User: An asparagine on a loop of the target is hydrogen-bonded by the backbone of both CDR-L1 and CDR-L2 of this antibody Fv. The target is a DUF4258 domain-containing protein from Desulfonatronovibrionaceae, possibly just one domain of it.

The target sequence is: MNTLVKMQEALEKRNIIWRRHVLSRMLERNISRDDVFNAIQDGEIIESYPEDKPYPSYLISGFSGNKRIHVVASWDDGAQAVYIITAYIPDEDHFQENGIARKARQ

The starting design is: VH: EVQLQQSGPELVKPGASVKVSCKASGYTSTNGRMYWVKQNHGESLEWIAYIRIPNGITFYNQKFQGKATVTLDKSSSTAFMHLNSLTSEDSAVYYCARSHGTDLFWGQGTLVTVSA VL: QAVVTQESALTTSPGETVTLTCRSSTGAIADGVRVNWVQEKPDHLFSGLIGVASYRLPGVPARFSGSLTGDKAVLTITGAQTEDEAIYFCALTDNRTAVFGGGTKLTVL

Predicted starting complex, target first:
Amino acid sequence: MNTLVKMQEALEKRNIIWRRHVLSRMLERNISRDDVFNAIQDGEIIESYPEDKPYPSYLISGFSGNKRIHVVASWDDGAQAVYIITAYIPDEDHFQENGIARKARQ
Amino acid sequence: EVQLQQSGPELVKPGASVKVSCKASGYTSTNGRMYWVKQNHGESLEWIAYIRIPNGITFYNQKFQGKATVTLDKSSSTAFMHLNSLTSEDSAVYYCARSHGTDLFWGQGTLVTVSA
Amino acid sequence: QAVVTQESALTTSPGETVTLTCRSSTGAIADGVRVNWVQEKPDHLFSGLIGVASYRLPGVPARFSGSLTGDKAVLTITGAQTEDEAIYFCALTDNRTAVFGGGTKLTVL
């Protein structure tokens, strides 16, 4: 099952829900709603969290223009809806230069 | 290694249609964009359209709306571009190019010649 | 979308550093606009160099670097070689459109 494709289709239908406080945190990080949209549309799932409640969630890494954006999103399969939980720009302390592979600790 | 193999050259008469194919091999990813690009005689490049892989959603340069139609056959990993109502101004080399993440790969080009 | 402008031609010598530029007619390159660099060698051989801003594609020599400075995108070739003689295109793309520059013909003498 390709959950990312389902999320991308839901975004085209504007079936996207922003979790409480996520928009204010995005503003602090200079990440727009369009940045999140672009990152999901051109991105890939790099981690999956199947035990998350109420819905499984995924870490998506993608680009908005020349910025790599990480988006944590959950997928409601019943409603065919994407919930945006958080978005951030990956930093060098936790991810390698490619922005995808996690750095090993010391 | 990722490769994009395009169909061979086309020689056609004005008013005809052509269908250019672009077959991808060597990919491990399931998503991306397939772009179609026209190279004019003066060597300039024009973007025609792109199609999202695998869901098939398309976006067109307004200049080519009505002229070009792009499609995707998921079962064969092949993208297609159909050009209708050809004129001599459509004579060009046409490319497919595929992007995913930071990757960008180009096909070898397909020469289309429209001659009476 | 806007017109994308590049130098029409540049000449350099082996070992020199050369800089190619790419500008949008609308000024600053907007957030959400991706910059690609592509090399065309004789017989219409197109190869991607820079897929997103500064990310070199696999197999591209380290002498090629991309950057985004103010209102322009820049491709730098540090220590140009004779095989770098080619036409270089930039492209500006977003989620709906793409626009190519006119291309820069680089001559290495």
């Amino acid at each position: 099952m390709n959950t990312l494709v389902k999320m991308q289709e839901a975004l085209e239908k504007r079936n996207i829900i922003w979790r409480r406080h996520v928009l204010s945190r995005m503003l602090e990080r200079n990440i727009s709603r369009d940045d999140v949209f672009n990152a999901i549309q051109d991105g890939e799932i790099i981690e999956s969290y199947p035990e998350d409640k109420p819905y499984p969630s995924y870490l998506i890494s993608g680009f908005s223009g020349n910025k790599r954006i990480h988006v944590v999103a959950s997928w409601d399969d019943g409603a065919q809806a994407v919930y945006i939980i958080t978005a951030y720009i990956p930093d060098e302390d936790h991810f390698q230069e490619n922005g995808i592979a996690r750095k090993a600790r010391q | 290694e990722v490769q994009l193999q395009q169909s061979g050259p086309e020689l056609v008469k004005p008013g005809a249609s052509v269908k250019v194919s672009c077959k991808a091999s060597g990919y491990t990813s399931t998503n991306g964009r397939m772009y179609w690009v026209k190279q004019n005689h003066g060597e300039s490049l024009e973007w025609i359209a792109y199609i999202r892989i695998p869901n098939g959603i398309t976006f067109y340069n307004q200049k080519f709306q009505g002229k070009a139609t792009v499609t995707l056959d998921k079962s064969s990993s092949t993208a297609f571009m159909h050009l209708n109502s050809l004129t001599s101004e459509d004579s060009a080399v046409y490319y497919c190019a595929r992007s995913h993440g930071t990757d960008l790969f180009w096909g070898q080009g397909t020469l289309v010649t429209v001659s009476a | 979308q806007a017109v994308v402008t590049q130098e029409s031609a540049l000449t350099t010598s082996p070992g020199e550093t050369v800089t190619l530029t790419c500008r949008s007619s609308t000024g600053a390159i907007a957030d959400g606009v991706r910059v690609n660099w592509v090399q065309e060698k004789p017989d219409h051989l197109f190869s991607g160099l820079i897929g997103v801003a500064s990310y070199r594609l696999p197999g591209v020599p380290a002498r090629f670097s991309g950057s985004l400075t103010g209102d322009k995108a820049v491709l730098t070739i540090t220590g140009a070689q004779t095989e770098d003689e080619a036409i270089y295109f930039c492209a500006l793309t977003d989620n709906r459109t793409a626009v190519f520059g006119g291309g820069t013909k680089l001559t290495v003498l």

What else makes up the site?

Reply: All structures and binding effects here are computed, and none is measured. Numbering is sequential along each chain, not by an antibody scheme.

The asparagine is target N66. The light chain surrounds it and also meets target G65, F63 and N38. Heavy R33 and R52 form salt bridges with target D42, on a helix, while other heavy-chain residues reach target N2, V5, E12, E44 and F63. Each candidate is built on the running best and compared with it, beginning with the starting design.

User: How does heavy T30S, in CDR-H1, fare?

Reply: It ranks about the same, so the running best is unchanged. Serine keeps threonine's hydrogen bond to target N2. Both carry a hydroxyl, and the extra methyl of threonine seems to add little.

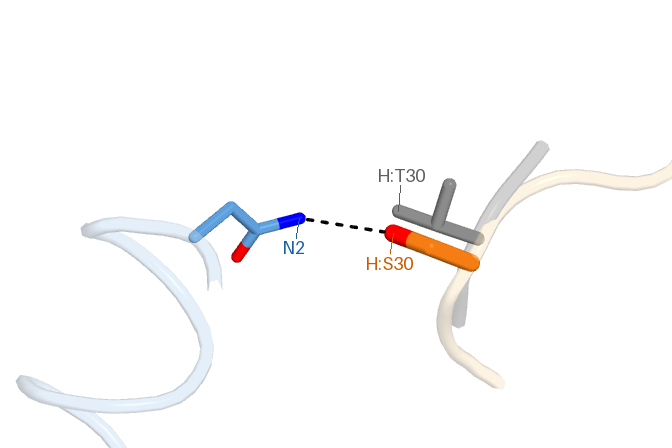
Heavy T30S beside target N2, with the old side chain gray, the new one orange and the target's residues blue. Dashes in these pictures mark polar contacts in a single prediction; only those that persist from model to model count as bonds in the text.

User: What about heavy T102G, in CDR-H3?

Reply: This candidate is predicted to bind worse, and threonine stays. It rests against target F63, an aromatic residue on a strand. The glycine version cannot be placed reliably, but removing the side chain plausibly uncovers the ring and loosens the loop.

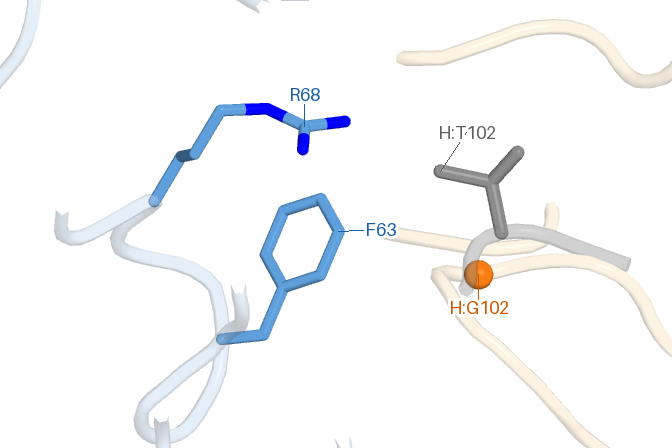
Heavy T102G with target F63 and R68.

User: And heavy R52T, in CDR-H2?

Reply: It ranks far lower and is dropped. Arginine lies against target Q41 and forms a salt bridge with target D42. The variant's pose is uncertain, though a short, neutral threonine would be expected to supply neither the reach nor the charge for that pairing.

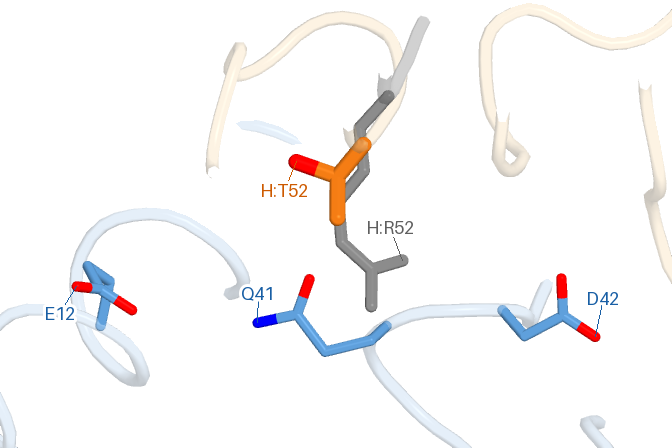
Heavy R52T with target E12, Q41 and D42.

User: What does light R34S do in CDR-L1?

Reply: The substitution is computed to be unfavorable, so arginine remains. It lies over target G65, where the lack of a side chain leaves the loop backbone accessible. No dependable pose emerges with serine, which may be too short to cover that surface.

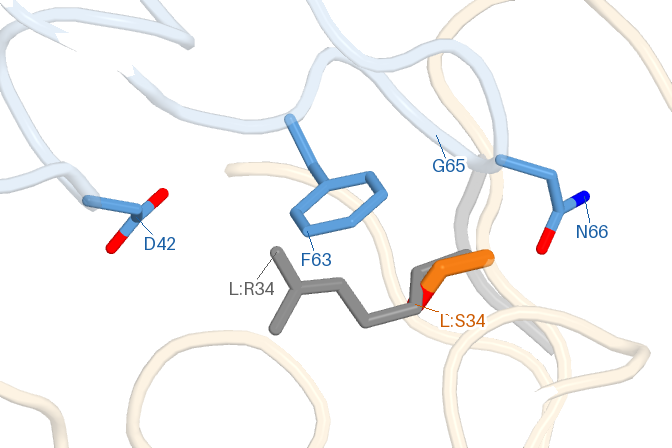
Light R34S with target D42, F63, G65 and N66.

User: And light R34I at the same position?

Reply: Predicted binding is far worse, and the running best stands. Again the arrangement is unresolved. Isoleucine offers more nonpolar bulk than serine, so bulk alone apparently cannot replace arginine against target G65. Its length, flexibility or charge may matter.

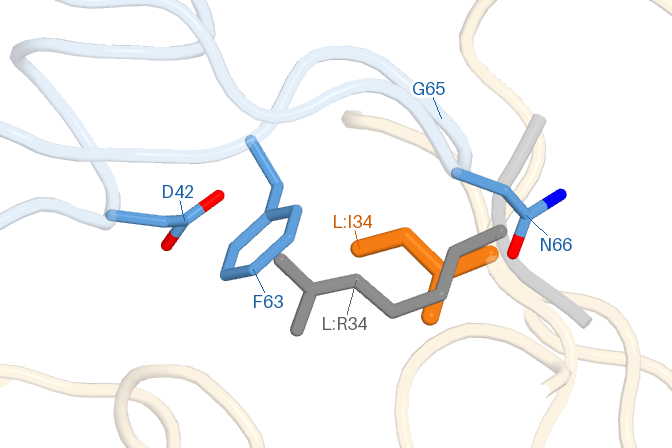
Light R34I with target D42, F63, G65 and N66.

User: How does light A53T, in CDR-L2, compare?

Reply: It ranks lower and is not kept. Alanine sits against target N66 and hydrogen-bonds to it through the backbone. The threonine complex is too uncertain to read, but a branched side chain could crowd such a close approach.

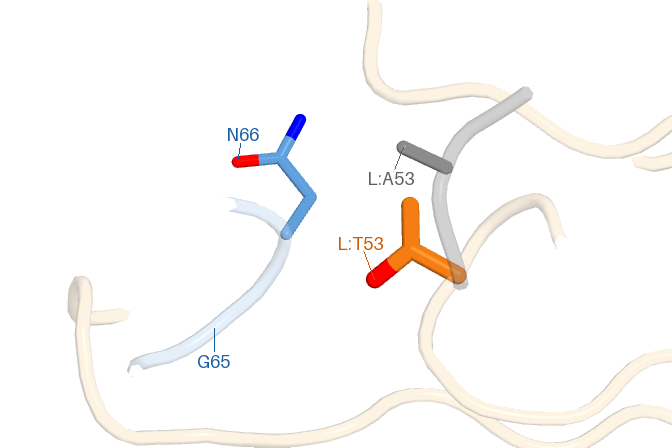
Light A53T with target G65 and N66.

User: What happens with light V33H, in CDR-L1?

Reply: The ranking is essentially unchanged, and valine stays. Histidine preserves the backbone hydrogen bond to target N66. Light R34 gains a salt bridge with target D42, while light Y55 loses its hydrogen bond to the backbone of target E97. Those changes may offset each other.

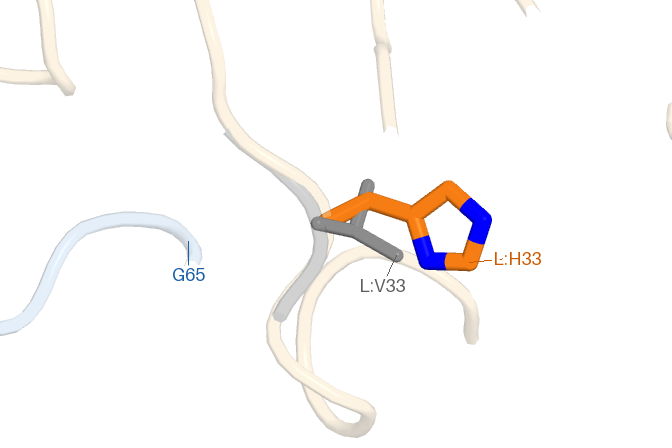
Light V33H with target G65.

User: And light V33P?

Reply: This candidate is predicted to bind far better and becomes the running best. Position 33 still bonds to target N66 through its backbone, and the backbone of light I29 now does too. Meanwhile, light V52 stops touching that asparagine, and light A53 loses its backbone bond to it.

Proline restricts backbone rotation, so it may hold CDR-L1 in a shape that suits the target's loop. That could outweigh the contacts given up by CDR-L2.

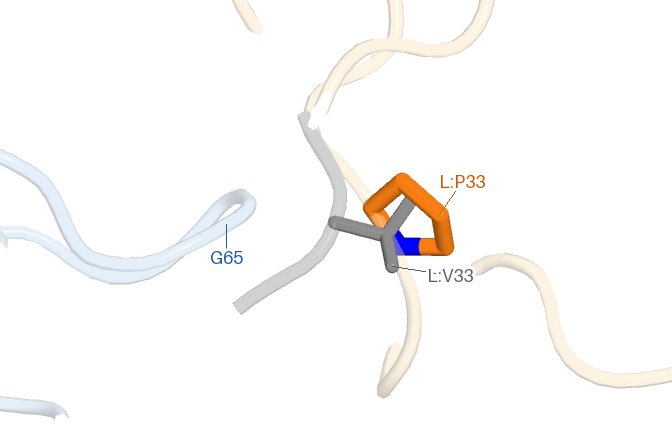
Light V33P with target G65.

User: With that proline in place, what does light G32E do next door?

Reply: It is computed to be unfavorable, so glycine is retained. Either residue only grazes target G65 and N66. With glutamate, the backbones of light A30 and D31 bond to target N66, and light D31 forms a salt bridge with target K67, but the light I29 bond disappears. Glycine may permit a loop shape that is worth more than the added contacts.

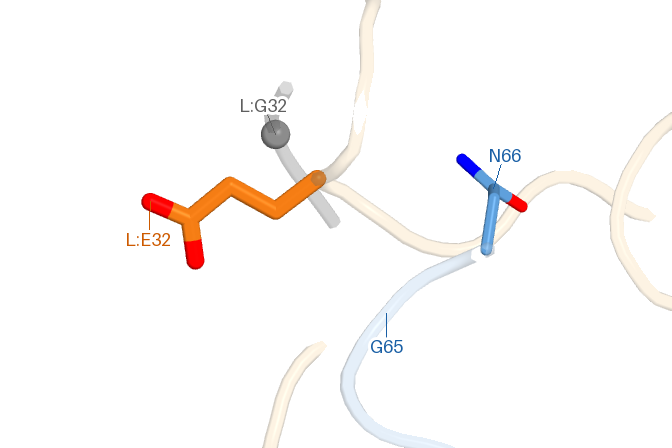
Light G32E with target G65 and N66.

User: What about light A30I, also in CDR-L1?

Reply: It ranks far lower and is set aside. Alanine has only a marginal contact with target N66, and the isoleucine variant has no trustworthy pose. The contacts do not explain so large a drop, though a bulky, branched residue might disturb the loop itself.

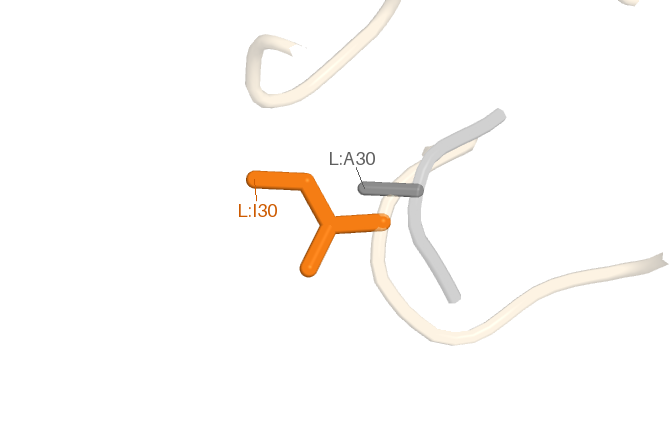
Light A30I, with no target residue close enough to be drawn.

User: How does heavy I57L, in CDR-H2, turn out?

Reply: Predicted binding is about the same, leaving the running best as it is. Leucine leans on target E12, on a helix, just as isoleucine does. Both are nonpolar and equal in size, and the position of the branch appears unimportant.

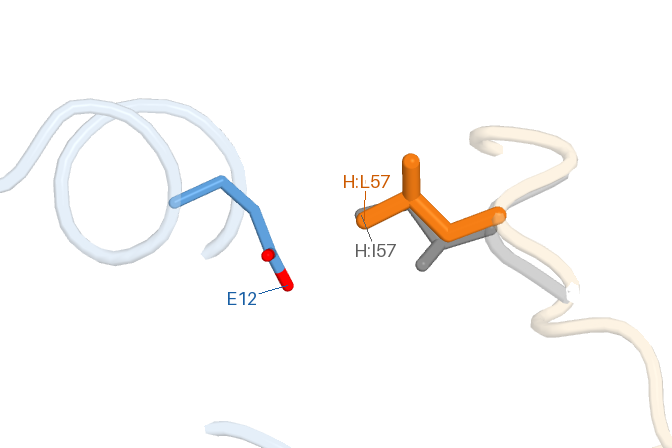
Heavy I57L with target E12.

User: Back in CDR-L1, what about light R34Y?

Reply: The candidate is predicted to bind far worse and is discarded. Arginine's contact with target G65 gives way to a complex that cannot be modelled with confidence. Small polar, branched and aromatic replacements all rank below arginine, which suggests a need for a long, flexible, positive side chain, without separating those properties.

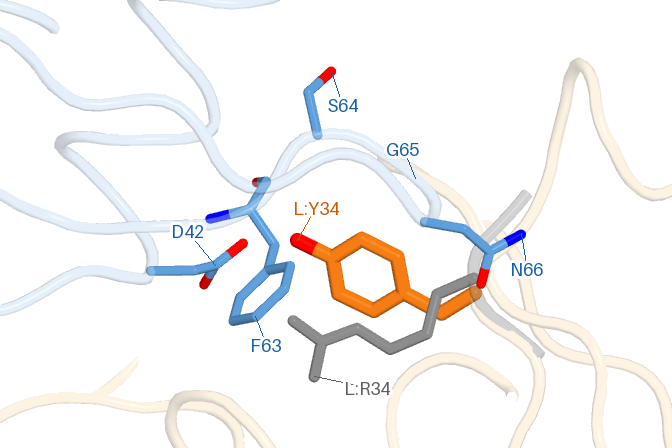
Light R34Y with target D42, F63, S64, G65 and N66.

User: What is the effect of heavy G101D, in CDR-H3?

Reply: It is computed to be favorable and joins light P33 in the running best. Glycine only brushes target D42, whereas aspartate forms a salt bridge with target R68, on a strand. Heavy T30 loses its hydrogen bond to target N2, but the new charge pair probably more than compensates.

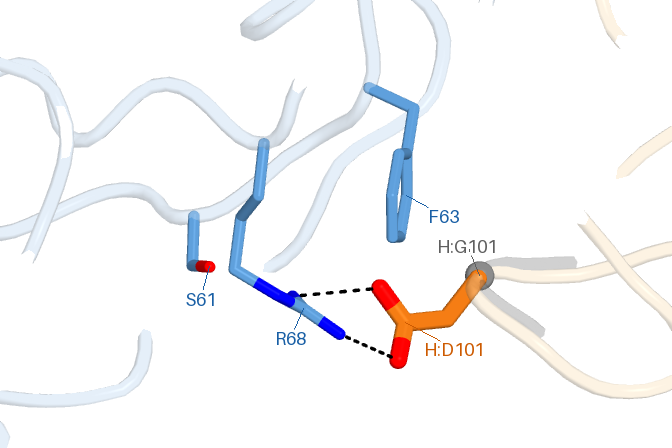
Heavy G101D with target S61, F63 and R68.

User: And light N95L, in CDR-L3?

Reply: This one ranks lower, so asparagine stays. It hydrogen-bonds to target N38, while leucine instead nestles against target F37, N38 and Q41. Heavy I57 also loses contact with target E12. On this largely polar stretch of helix, a matched hydrogen bond seems preferable to wider nonpolar contact.

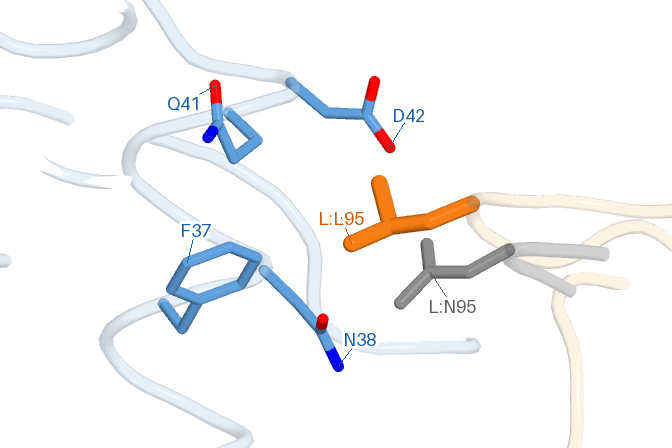
Light N95L with target F37, N38, Q41 and D42.

User: What does light P33Y do?

Reply: It is predicted to bind far worse, and proline is kept. Tyrosine maintains the backbone bond to target N66. Light V52 regains its contact with that residue, light A53 regains its backbone bond, and heavy R52 adds a salt bridge with target E12. However, the light I29 bond to target N66 is lost, consistent with proline supporting a particular CDR-L1 shape.

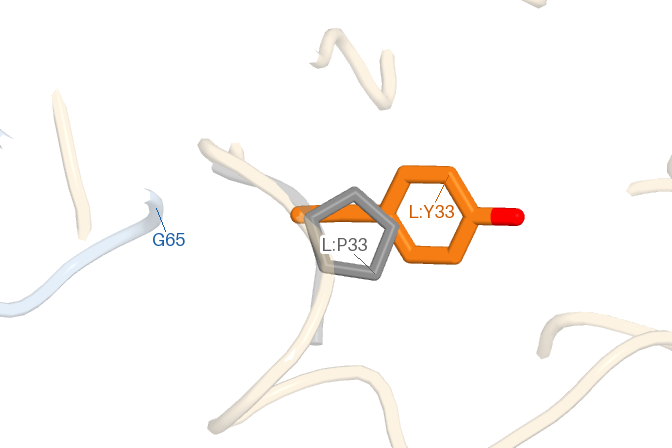
Light P33Y with target G65.

User: How about heavy I57K?

Reply: It ranks higher and is carried forward in the running best. Isoleucine presses against target E12, whereas lysine makes only faint contact. Elsewhere, heavy T30 recovers its hydrogen bond to target N2, and heavy N31 gains one to the backbone of target Q41.

A positive charge near the glutamate may help, which would fit neutral leucine making no difference. No salt bridge from the lysine is modelled, though, so the benefit could also be indirect.

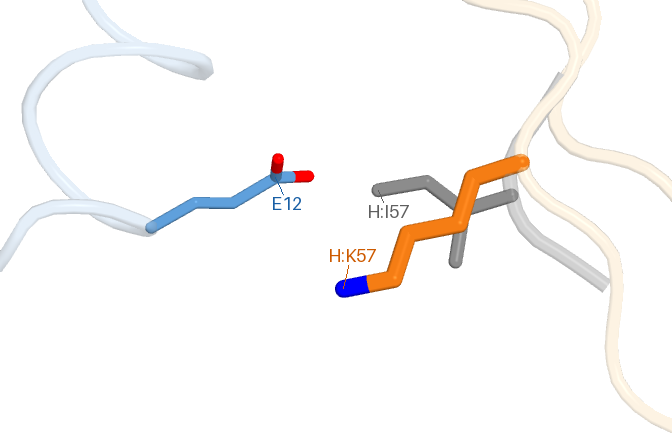
Heavy I57K with target E12.

User: And light P33F?

Reply: The substitution is computed to be unfavorable, so the running best holds. Phenylalanine keeps the backbone bond to target N66, the light V52 contact and light A53 bond to it return, and light R34 now touches target F63. As with tyrosine, the light I29 bond vanishes. Of the residues tried at position 33, only proline comes with that bond, which again points to loop shape.

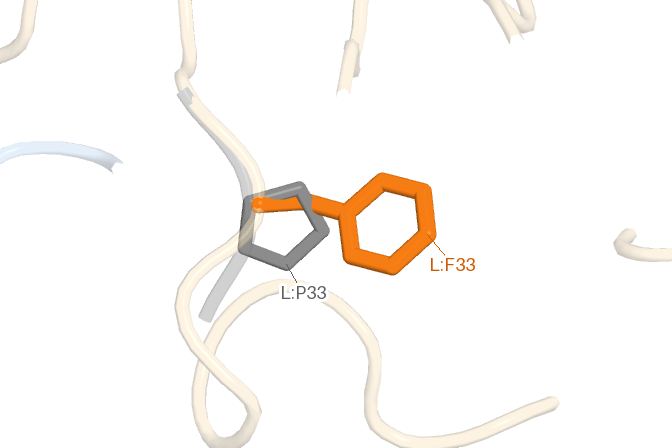
Light P33F, with no target residue near enough to be drawn.

User: Which design is best overall?

Reply: The one combining light V33P, heavy G101D and heavy I57K. It is predicted to bind far better than the starting design, and its interface is modelled with confidence.

Its sequence is: VH: EVQLQQSGPELVKPGASVKVSCKASGYTSTNGRMYWVKQNHGESLEWIAYIRIPNGKTFYNQKFQGKATVTLDKSSSTAFMHLNSLTSEDSAVYYCARSHDTDLFWGQGTLVTVSA VL: QAVVTQESALTTSPGETVTLTCRSSTGAIADGPRVNWVQEKPDHLFSGLIGVASYRLPGVPARFSGSLTGDKAVLTITGAQTEDEAIYFCALTDNRTAVFGGGTKLTVL

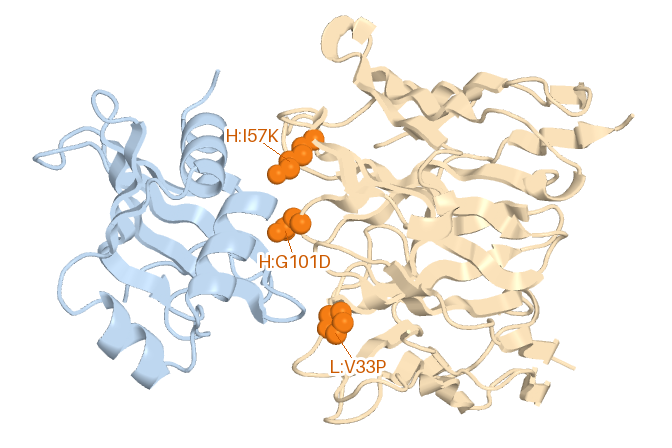
The whole final complex, with the target pale blue, the binder pale orange and the side chains that differ from the start as orange spheres.

User: What does this target want from a binder?

Reply: The predictions favor a CDR-L1 shaped to present its backbone to target N66, through light I29, P33 and V35. That means proline at light 33, small residues at light 30, 32 and 53, and arginine at light 34 over target G65.

They also favor complementary charges: heavy R52 at target D42, alongside the untested heavy R33, and heavy D101 at target R68. Near target E12, lysine at heavy 57 ranks above isoleucine. Target F63 is covered by heavy T102 and light V52 and Y55, and target N38 suits a hydrogen-bonding partner such as light N95. Heavy 30 accepts either threonine or serine opposite target N2.

The changes to avoid, by these predictions, are adding bulk at the small positions around target N66, putting an aromatic residue in place of light P33, replacing heavy R52 or light R34 with neutral residues, stripping the side chain from heavy T102, and trading light N95's hydrogen bond for nonpolar contact.